A binder at this site on the anti-sigma factor antagonist has to cover leucine and cysteine side chains while accommodating the arginines, acidic residues and exposed backbone around them. Burying that surface displaces water, so any polar group covered along with it needs a new partner. All structures and binding effects described here were computed, not measured.

Target sequence: MTPESDDRAPEPPAANPYARTRVDGGFTVVAAAGELDLATAGFLAEHLDAATATARPDVLVDLRGVEFFDCSGLRVLCRADSRAREQGGRLRVVTDDPRLHRLLRATGLWARFTPLPAIPRAQ

Starting minibinder, 88 residues: GPYEILKNKRDPLVIELSELTLDELAEKAKESGLDMSDLFKDAEEALDNGDVELAYEYLEDFASKLNDEELDIFITFWFAFLKIIASR

Predicted structure:
């Protein structure tokens, strides 16, 4: 048994203008940026697919760089959240933008994605 | 308001659906596999009465019961609902 090889996150995709991934202590942080719509949400999805491809993923999606977010972006978050929970882990979001707070409330997703105002400190 | 981030004209399905009445929208959602007729009625009534928190409560209860396939349908039709309401 090689316990380290089965539990590690796969190598993250290359950073792009819409998404970058890093490991921060016990979390995988996926930082989203820019306008996330039908044409661009796939770049975020690629990073979230990789981040949730391990056992018990602990993913933080940092939305503080997002300028625009529509139903395509929400779909990507929901699918990633479902995948994380299926693997016995979790997905959380980070935003203090009142517009994104109102979006989560207006779409019934506040309870699923109750946002953190900042990335928690690594211990 | 809460719809500023949702006004992307690049989603043609949401735009097309937002031209419907709420009854027609609910019928289309049901044809796609998700009966949203009670949610639309209850949320519209709550919003018409200024009770935004009740509308959110209906939404959260409804969304919490959805599987992944239903959630895909829900997101599209709910964005269309929000565009319809915002245009009033």
């Amino acid at each position: 048994m090689t316990p380290e090889s089965d539990d590690r996150a796969p190598e993250p995709p290359a950073a792009n203008p819409y998404a970058r991934t890093r490991v921060d202590g016990g979390f995988t942080v996926v930082a989203a940026a820019g306008e996330l719509d039908l044409a661009t949400a796939g770049f975020l999805a690629e990073h979230l697919d990789a981040a949730t491809a391990t056992a018990r993923p602990d993913v933080l999606v940092d939305l503080r760089g997002v300028e625009f977010f529509d139903c395509s972006g929400l779909r990507v978050l929901c699918r990633a959240d479902s995948r994380a929970r299926e693997q016995g882990g979790r997905l959380r979001v980070v935003t203090d933008d009142p517009r994104l707070h109102r979006l989560l409330r207006a779409t019934g997703l506040w309870a699923r994605f109750t946002p953190l105002p900042a990335i928690p400190r690594a211990q | 308001g809460p719809y500023e981030i949702l006004k992307n004209k690049r989603d043609p399905l949401v735009i097309e659906l937002s031209e419907l009445t709420l009854d027609e929208l609910a019928e289309k959602a049901k044809e796609s596999g998700l009966d949203m007729s009670d949610l639309f009625k209850d949320a519209e009534e709550a919003l018409d009465n200024g009770d935004v928190e009740l509308a959110y409560e209906y939404l959260e209860d409804f969304a919490s019961k959805l599987n992944d396939e239903e959630l895909d349908i829900f997101i599209t039709f709910w964005f269309a609902f929000l565009k319809i309401i915002a245009s009033r």

At the outset, binder Ile75 and Phe79 lay against target Cys71 and Leu74, while binder Tyr56 and Leu59 covered the helix end around target Ala106. Salt bridges joined binder Arg10 to target Glu35 and Asp37, and binder Asp72 to target Arg75 and Arg79. Each variant was made from the best binder so far, the incumbent, and compared with it.

## Positions 11 and 56

Changing aspartate 11 to leucine and tyrosine 56 to phenylalanine lowered the ranking. The aspartate had grazed target Cys71 and Ser72, and the tyrosine had rested on target Arg105 and Ala106. Both substitutions removed polar groups, but the variant could not be placed reliably, leaving the cause unresolved.

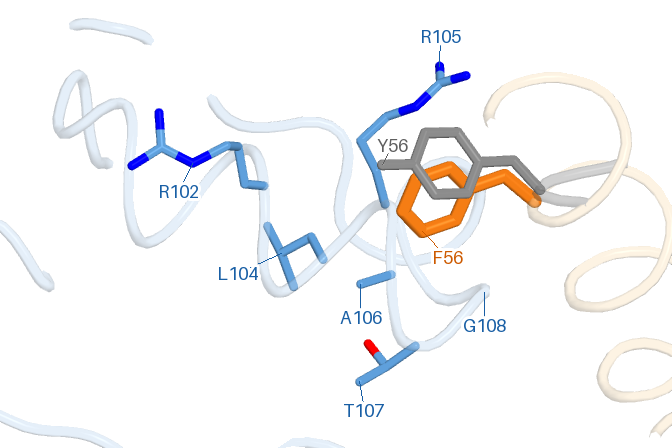
Tyrosine 56 to phenylalanine, overlaid on the earlier pose near target Arg105 and Ala106, with the old side chain gray, the new one orange and target residues blue. Dashes in these pictures mark polar contacts in a single prediction; the text counts only contacts that most of the models share.

## Positions 6 and 63

Leucine 6 to alanine with alanine 63 to arginine left the ranking about level, and neither was kept. Position 6 traded target Leu103 for Ala39. Arg63 hydrogen-bonded to the backbone of target Gly108 but approached target Arg112, where repulsion may have offset the gain.

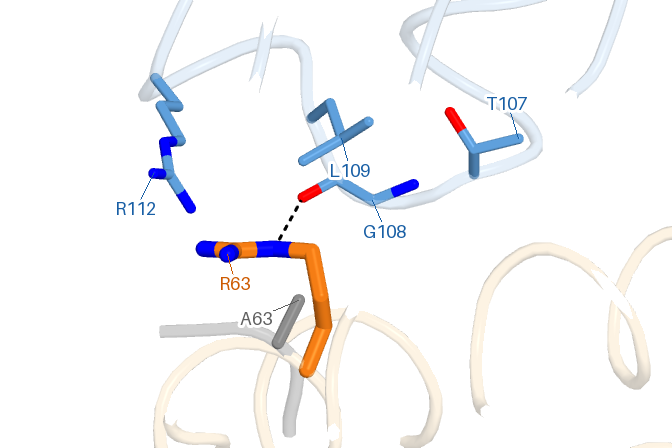
Alanine 63 to arginine, beside target Gly108, Leu109 and Arg112.

## Position 74

Phenylalanine 74 to tyrosine made the modelled interaction far stronger, and this variant became the incumbent. The phenylalanine had hardly reached target Thr107, whereas the tyrosine lay against it and hydrogen-bonded to its backbone. Carbonyls at a helix end often lack partners, which probably suited the added hydroxyl. Binder Glu60 also gained a bond to the backbone of target Trp110.

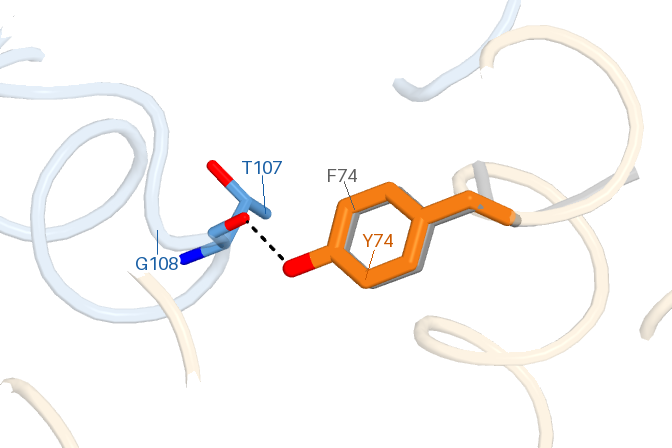
Phenylalanine 74 to tyrosine, beside target Thr107 and Gly108.

## Positions 59 and 74

The variant combining leucine 59 to alanine and tyrosine 74 to histidine ranked lower. Histidine kept the backbone bond to target Thr107 but lost the packing, and alanine gave up most of leucine's contact with target Ala106 and Thr107. The hydrogen bond alone was apparently insufficient, though either substitution could have caused the drop.

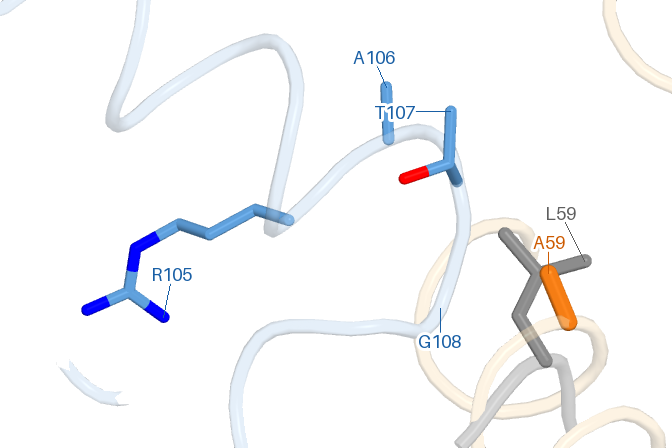
Leucine 59 to alanine, near target Ala106, Thr107 and Gly108.

## Positions 2 and 82

Proline 2 to tyrosine and leucine 82 to tryptophan made no appreciable difference to the ranking, so the incumbent stayed. The rings reached target Arg99 and Ala106, respectively, from positions that had made little contact. Extra coverage at these edges seemed to add little.

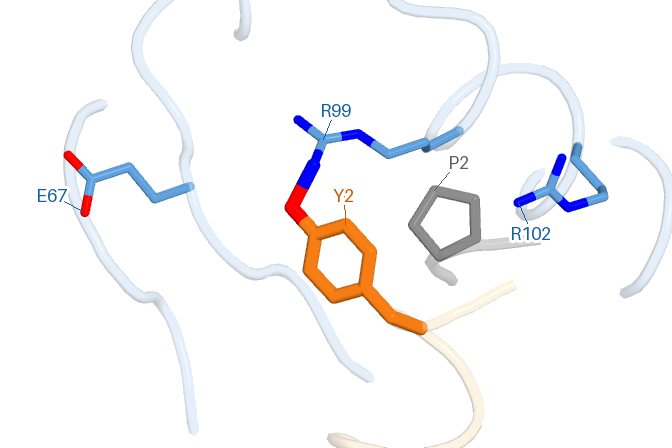
Proline 2 to tyrosine, near target Arg99 and Arg102.

## Positions 59 and 75

With leucine 59 to serine and isoleucine 75 to lysine, the ranking fell steeply. Leu59 had covered target Ala106 and Thr107, and Ile75 had nestled among target Cys71, Leu74, Arg75 and Cys78. No dependable pose emerged, but a lysine would plausibly be unwelcome on a nonpolar patch beside an arginine, and serine offers little packing surface.

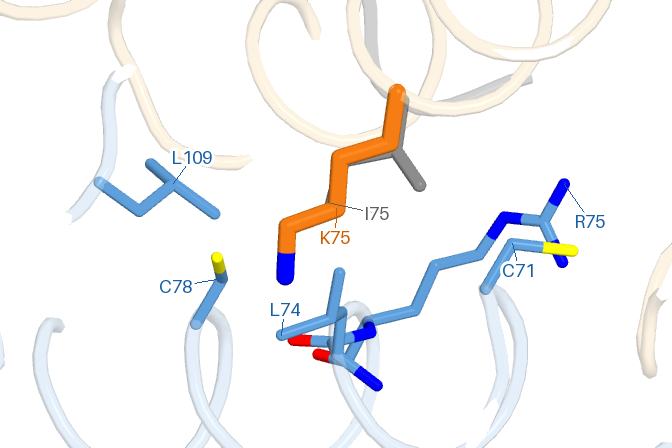
Isoleucine 75 to lysine, overlaid on the earlier pose among target Cys71, Leu74, Arg75 and Cys78.

## Positions 11 and 14

Aspartate 11 to serine plus valine 14 to alanine greatly weakened the modelled interaction. Asp11 had leaned on target Cys71 and Val14 had brushed it, while neither smaller replacement held a steady contact. Such modest losses do not fully explain so large a drop.

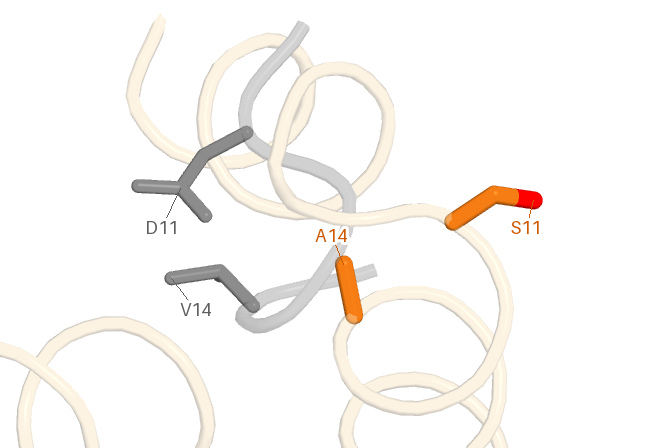
Aspartate 11 to serine and valine 14 to alanine, with the old binder overlaid on the new pose and no target residue near enough to draw.

## Position 56

Tyrosine 56 to leucine ranked far lower. The ring had lain against target Arg105 and Ala106, which the shorter leucine scarcely reached, and binder Glu60 lost its bond to target Trp110. Nonpolar character without sufficient reach appeared inadequate here.

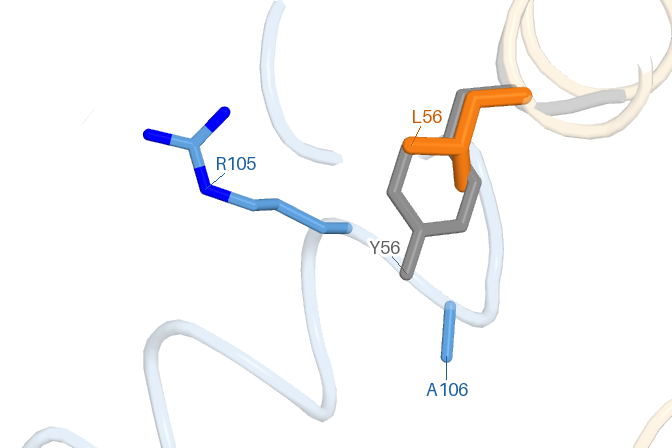
Tyrosine 56 to leucine, beside target Arg105 and Ala106.

## Position 60

The modelled interaction became much weaker on changing glutamate 60 to leucine. Glu60 had hydrogen-bonded to the backbone of target Leu109, Trp110 and Ala111, while leucine merely rested on target Gly108. A carboxylate can accept bonds from exposed backbone amides and a hydrocarbon cannot, which probably explains the cost.

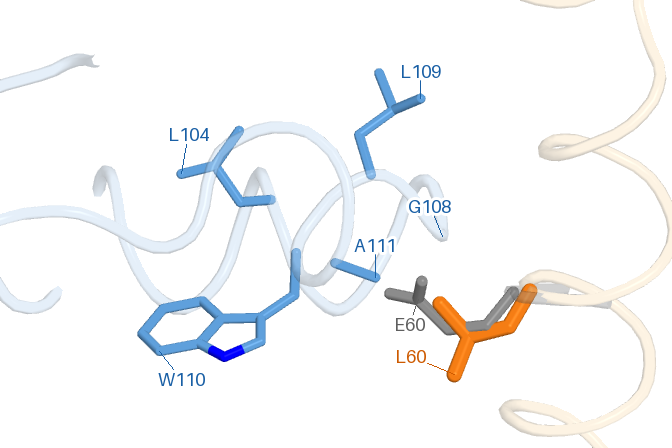
Glutamate 60 to leucine, near target Gly108, Leu109, Trp110 and Ala111.

## Position 59

Leucine 59 to isoleucine ranked higher and was carried forward. Its contact narrowed from target Ala106 and Thr107 to Thr107 alone, while binder Ala63 settled against target Gly108 and binder Asp72 against target Arg75. Branching nearer the backbone may have improved the seating, although the contacts give no clear explanation.

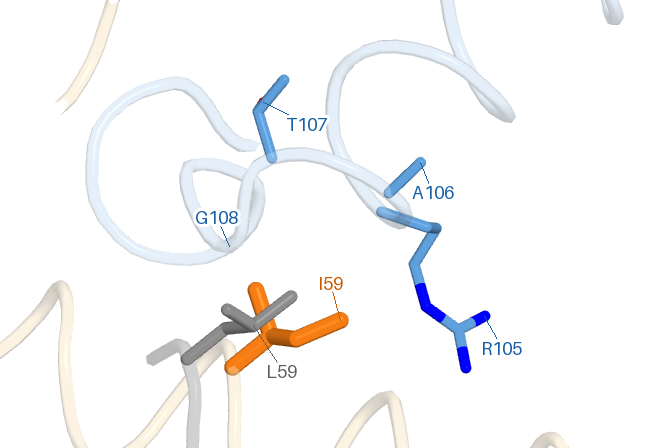
Leucine 59 to isoleucine, beside target Ala106 and Thr107.

## Positions 6 and 9

Together, leucine 6 to phenylalanine and lysine 9 to serine strengthened the modelled interaction, and both entered the incumbent. Phe6 spanned target Leu103 and Ala106, where leucine had reached only Leu103. Neither residue at position 9 made steady contact, so the broader ring is the likelier contributor, but it was not tested alone.

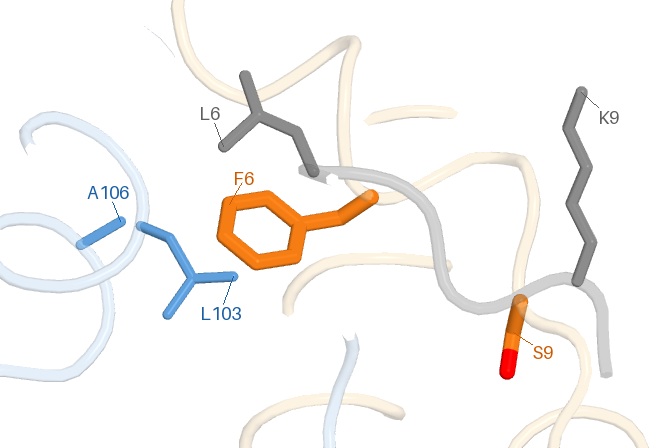
Leucine 6 to phenylalanine and lysine 9 to serine, with target Leu103 and Ala106 and the old binder overlaid on the new pose.

## Positions 6 and 79

Returning phenylalanine 6 to leucine while changing phenylalanine 79 to tyrosine lowered the ranking. Position 6 lost its hold on target Leu103 and Ala106, and Tyr79 kept most of the old ring's neighbours but lost target Thr107. The reversion could account for the result, so the hydroxyl's effect remained uncertain.

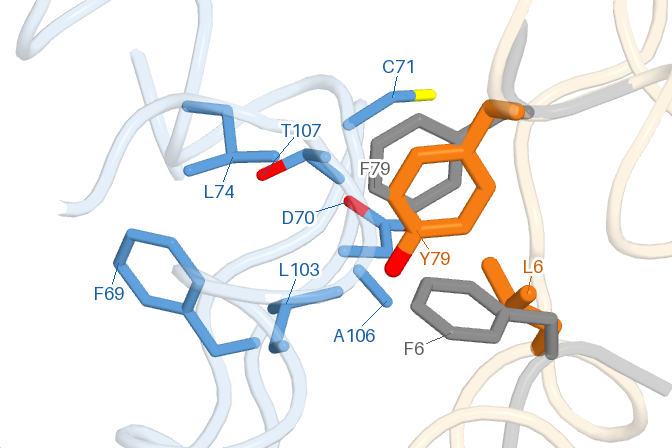
Phenylalanine 79 to tyrosine and phenylalanine 6 to leucine, with target Cys71, Leu74, Leu103, Ala106 and Thr107.

## Position 2

Proline 2 to glutamate ranked about the same and was not retained. Where proline had skimmed target Arg102, glutamate lay against it and made a backbone hydrogen bond. No salt bridge appeared, and a contact so near the binder's terminus may be worth little.

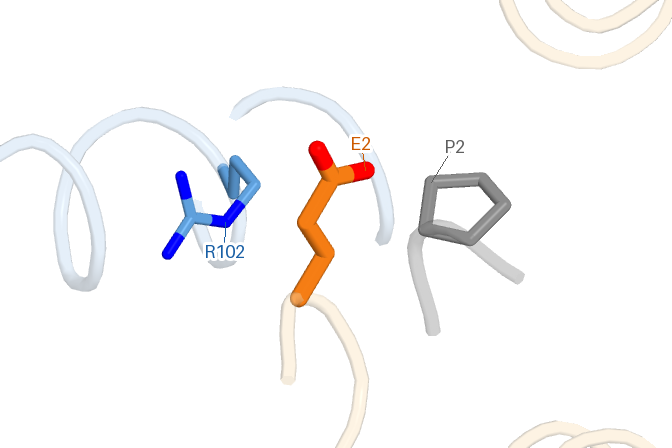
Proline 2 to glutamate beside target Arg102, with the old binder overlaid on the new pose.

## Positions 10 and 79

Arginine 10 to glutamate with phenylalanine 79 to methionine left the modelled interaction far weaker. The charge reversal replaced salt bridges to target Glu35 and Asp37 with a like charge near Asp37. Met79 retained only target Cys71 from the ring's broad footprint. Both losses plausibly mattered, in unknown proportions.

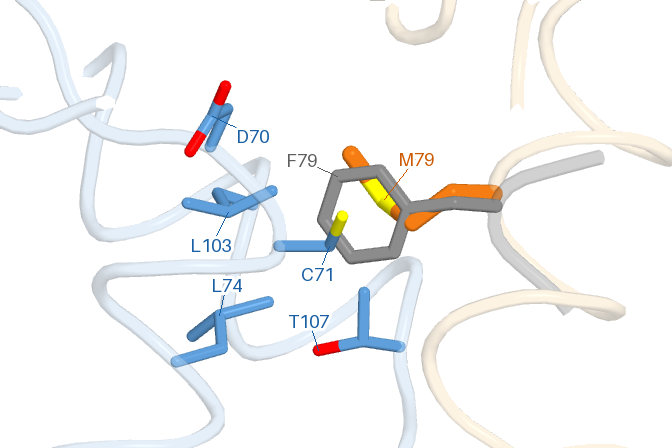
Phenylalanine 79 to methionine, among target Cys71, Leu74, Leu103 and Thr107.

## Position 79

On its own, phenylalanine 79 to isoleucine ranked lower. Isoleucine touched target Cys71 but gave up target Asp70, Leu74, Leu103 and Thr107. The site seemed to need a side chain broad enough to bridge the target's two helices.

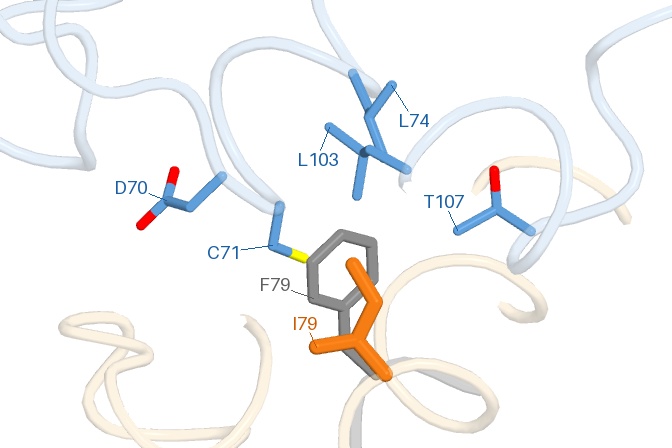
Phenylalanine 79 to isoleucine, among target Asp70, Cys71, Leu74, Leu103 and Thr107.

## Positions 6 and 63 revisited

Phenylalanine 6 to isoleucine and alanine 63 to glutamate weakened the modelled interaction. Ile6 kept target Leu103 but lost Ala106. Glu63 formed a salt bridge with target Arg112, while binder Asp72 lost its bridge to target Arg75. The new ion pair apparently did not compensate for the losses.

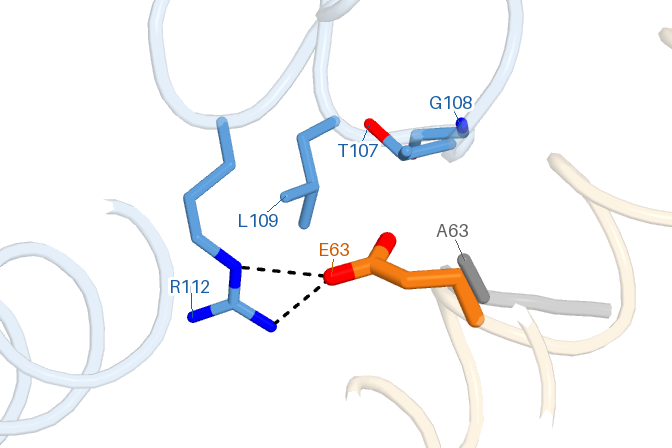
Alanine 63 to glutamate, near target Gly108, Leu109 and Arg112.

## Position 11

Aspartate 11 to isoleucine sent the ranking far lower. Isoleucine kept target Cys71 and added Asp70, but binder Pro12 lost target Leu38 and binder Ile75 lost target Leu74. Since variants with leucine or serine here also fell, aspartate may help to shape this binder loop, though its direct contacts do not establish that.

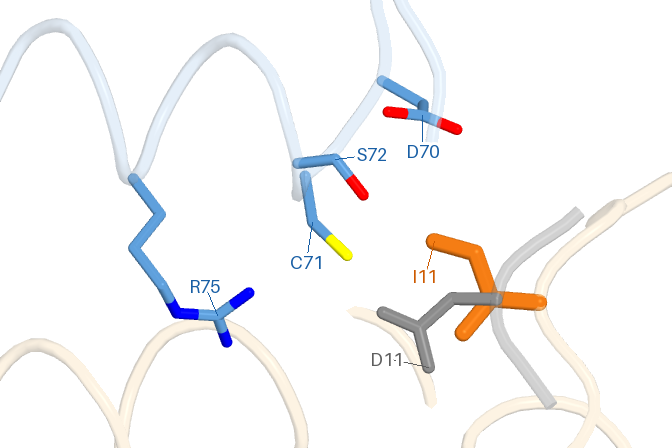
Aspartate 11 to isoleucine, near target Asp70, Cys71, Ser72 and Arg75.

## Positions 56 and 78

Tyrosine 56 to glutamate with tryptophan 78 to isoleucine ranked higher and became the incumbent. Glu56 exchanged the ring's contacts with target Arg105 and Ala106 for a salt bridge to target Arg102, something leucine could not have offered. Ile78 stayed against target Thr107 but lacked tryptophan's bond to the backbone of target Ala106. Charge pairing may have outweighed these losses, but neither substitution was isolated.

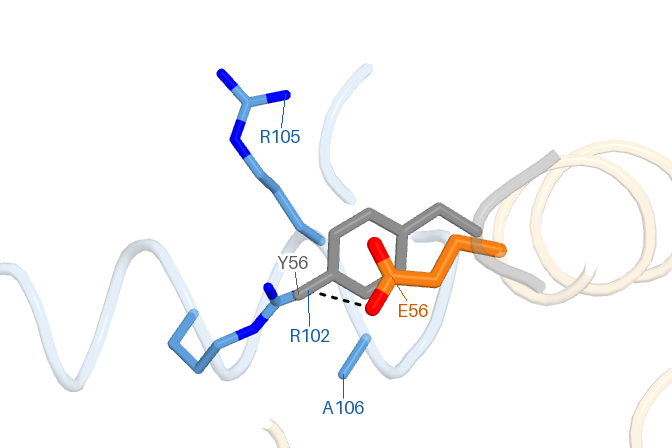
Tyrosine 56 to glutamate, near target Arg102, Arg105 and Ala106.

## What the predictions favor

That last variant was the best overall and ranked far above the start, with a confidently predicted interface. It carried Phe6, Ser9, Glu56, Ile59, Tyr74 and Ile78.

Final sequence: GPYEIFKNSRDPLVIELSELTLDELAEKAKESGLDMSDLFKDAEEALDNGDVELAEEYIEDFASKLNDEELDIYITFIFAFLKIIASR

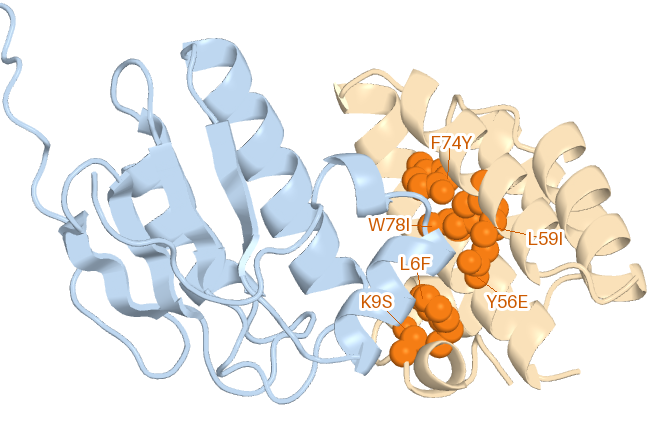
The whole final complex, with the target pale blue, the binder pale orange and side chains that differ from the start as orange spheres.

The predictions favor a nonpolar centre of the proper shape: binder Phe79 spanning target Cys71, Leu74, Leu103 and Thr107, and binder Ile59 against Thr107. Paired substitutions also support Phe6 and Ile75 in the binder. The target backbone from Thr107 to Ala111 appears to want hydrogen-bonding partners, supplied by binder Tyr74 and, in earlier poses, Glu60.

Around that centre, the predictions favor keeping binder Asp11 and matching charges, with binder Arg10 facing target Glu35 and Asp37, and binder Glu56, tested only alongside Ile78, facing target Arg102. They argue against shrinking the central side chains or making them polar, placing leucine at binder position 56 or 60, or bringing like charges together. Extra contacts at binder positions 2, 63 and 82 brought no predicted gain in the variants tried.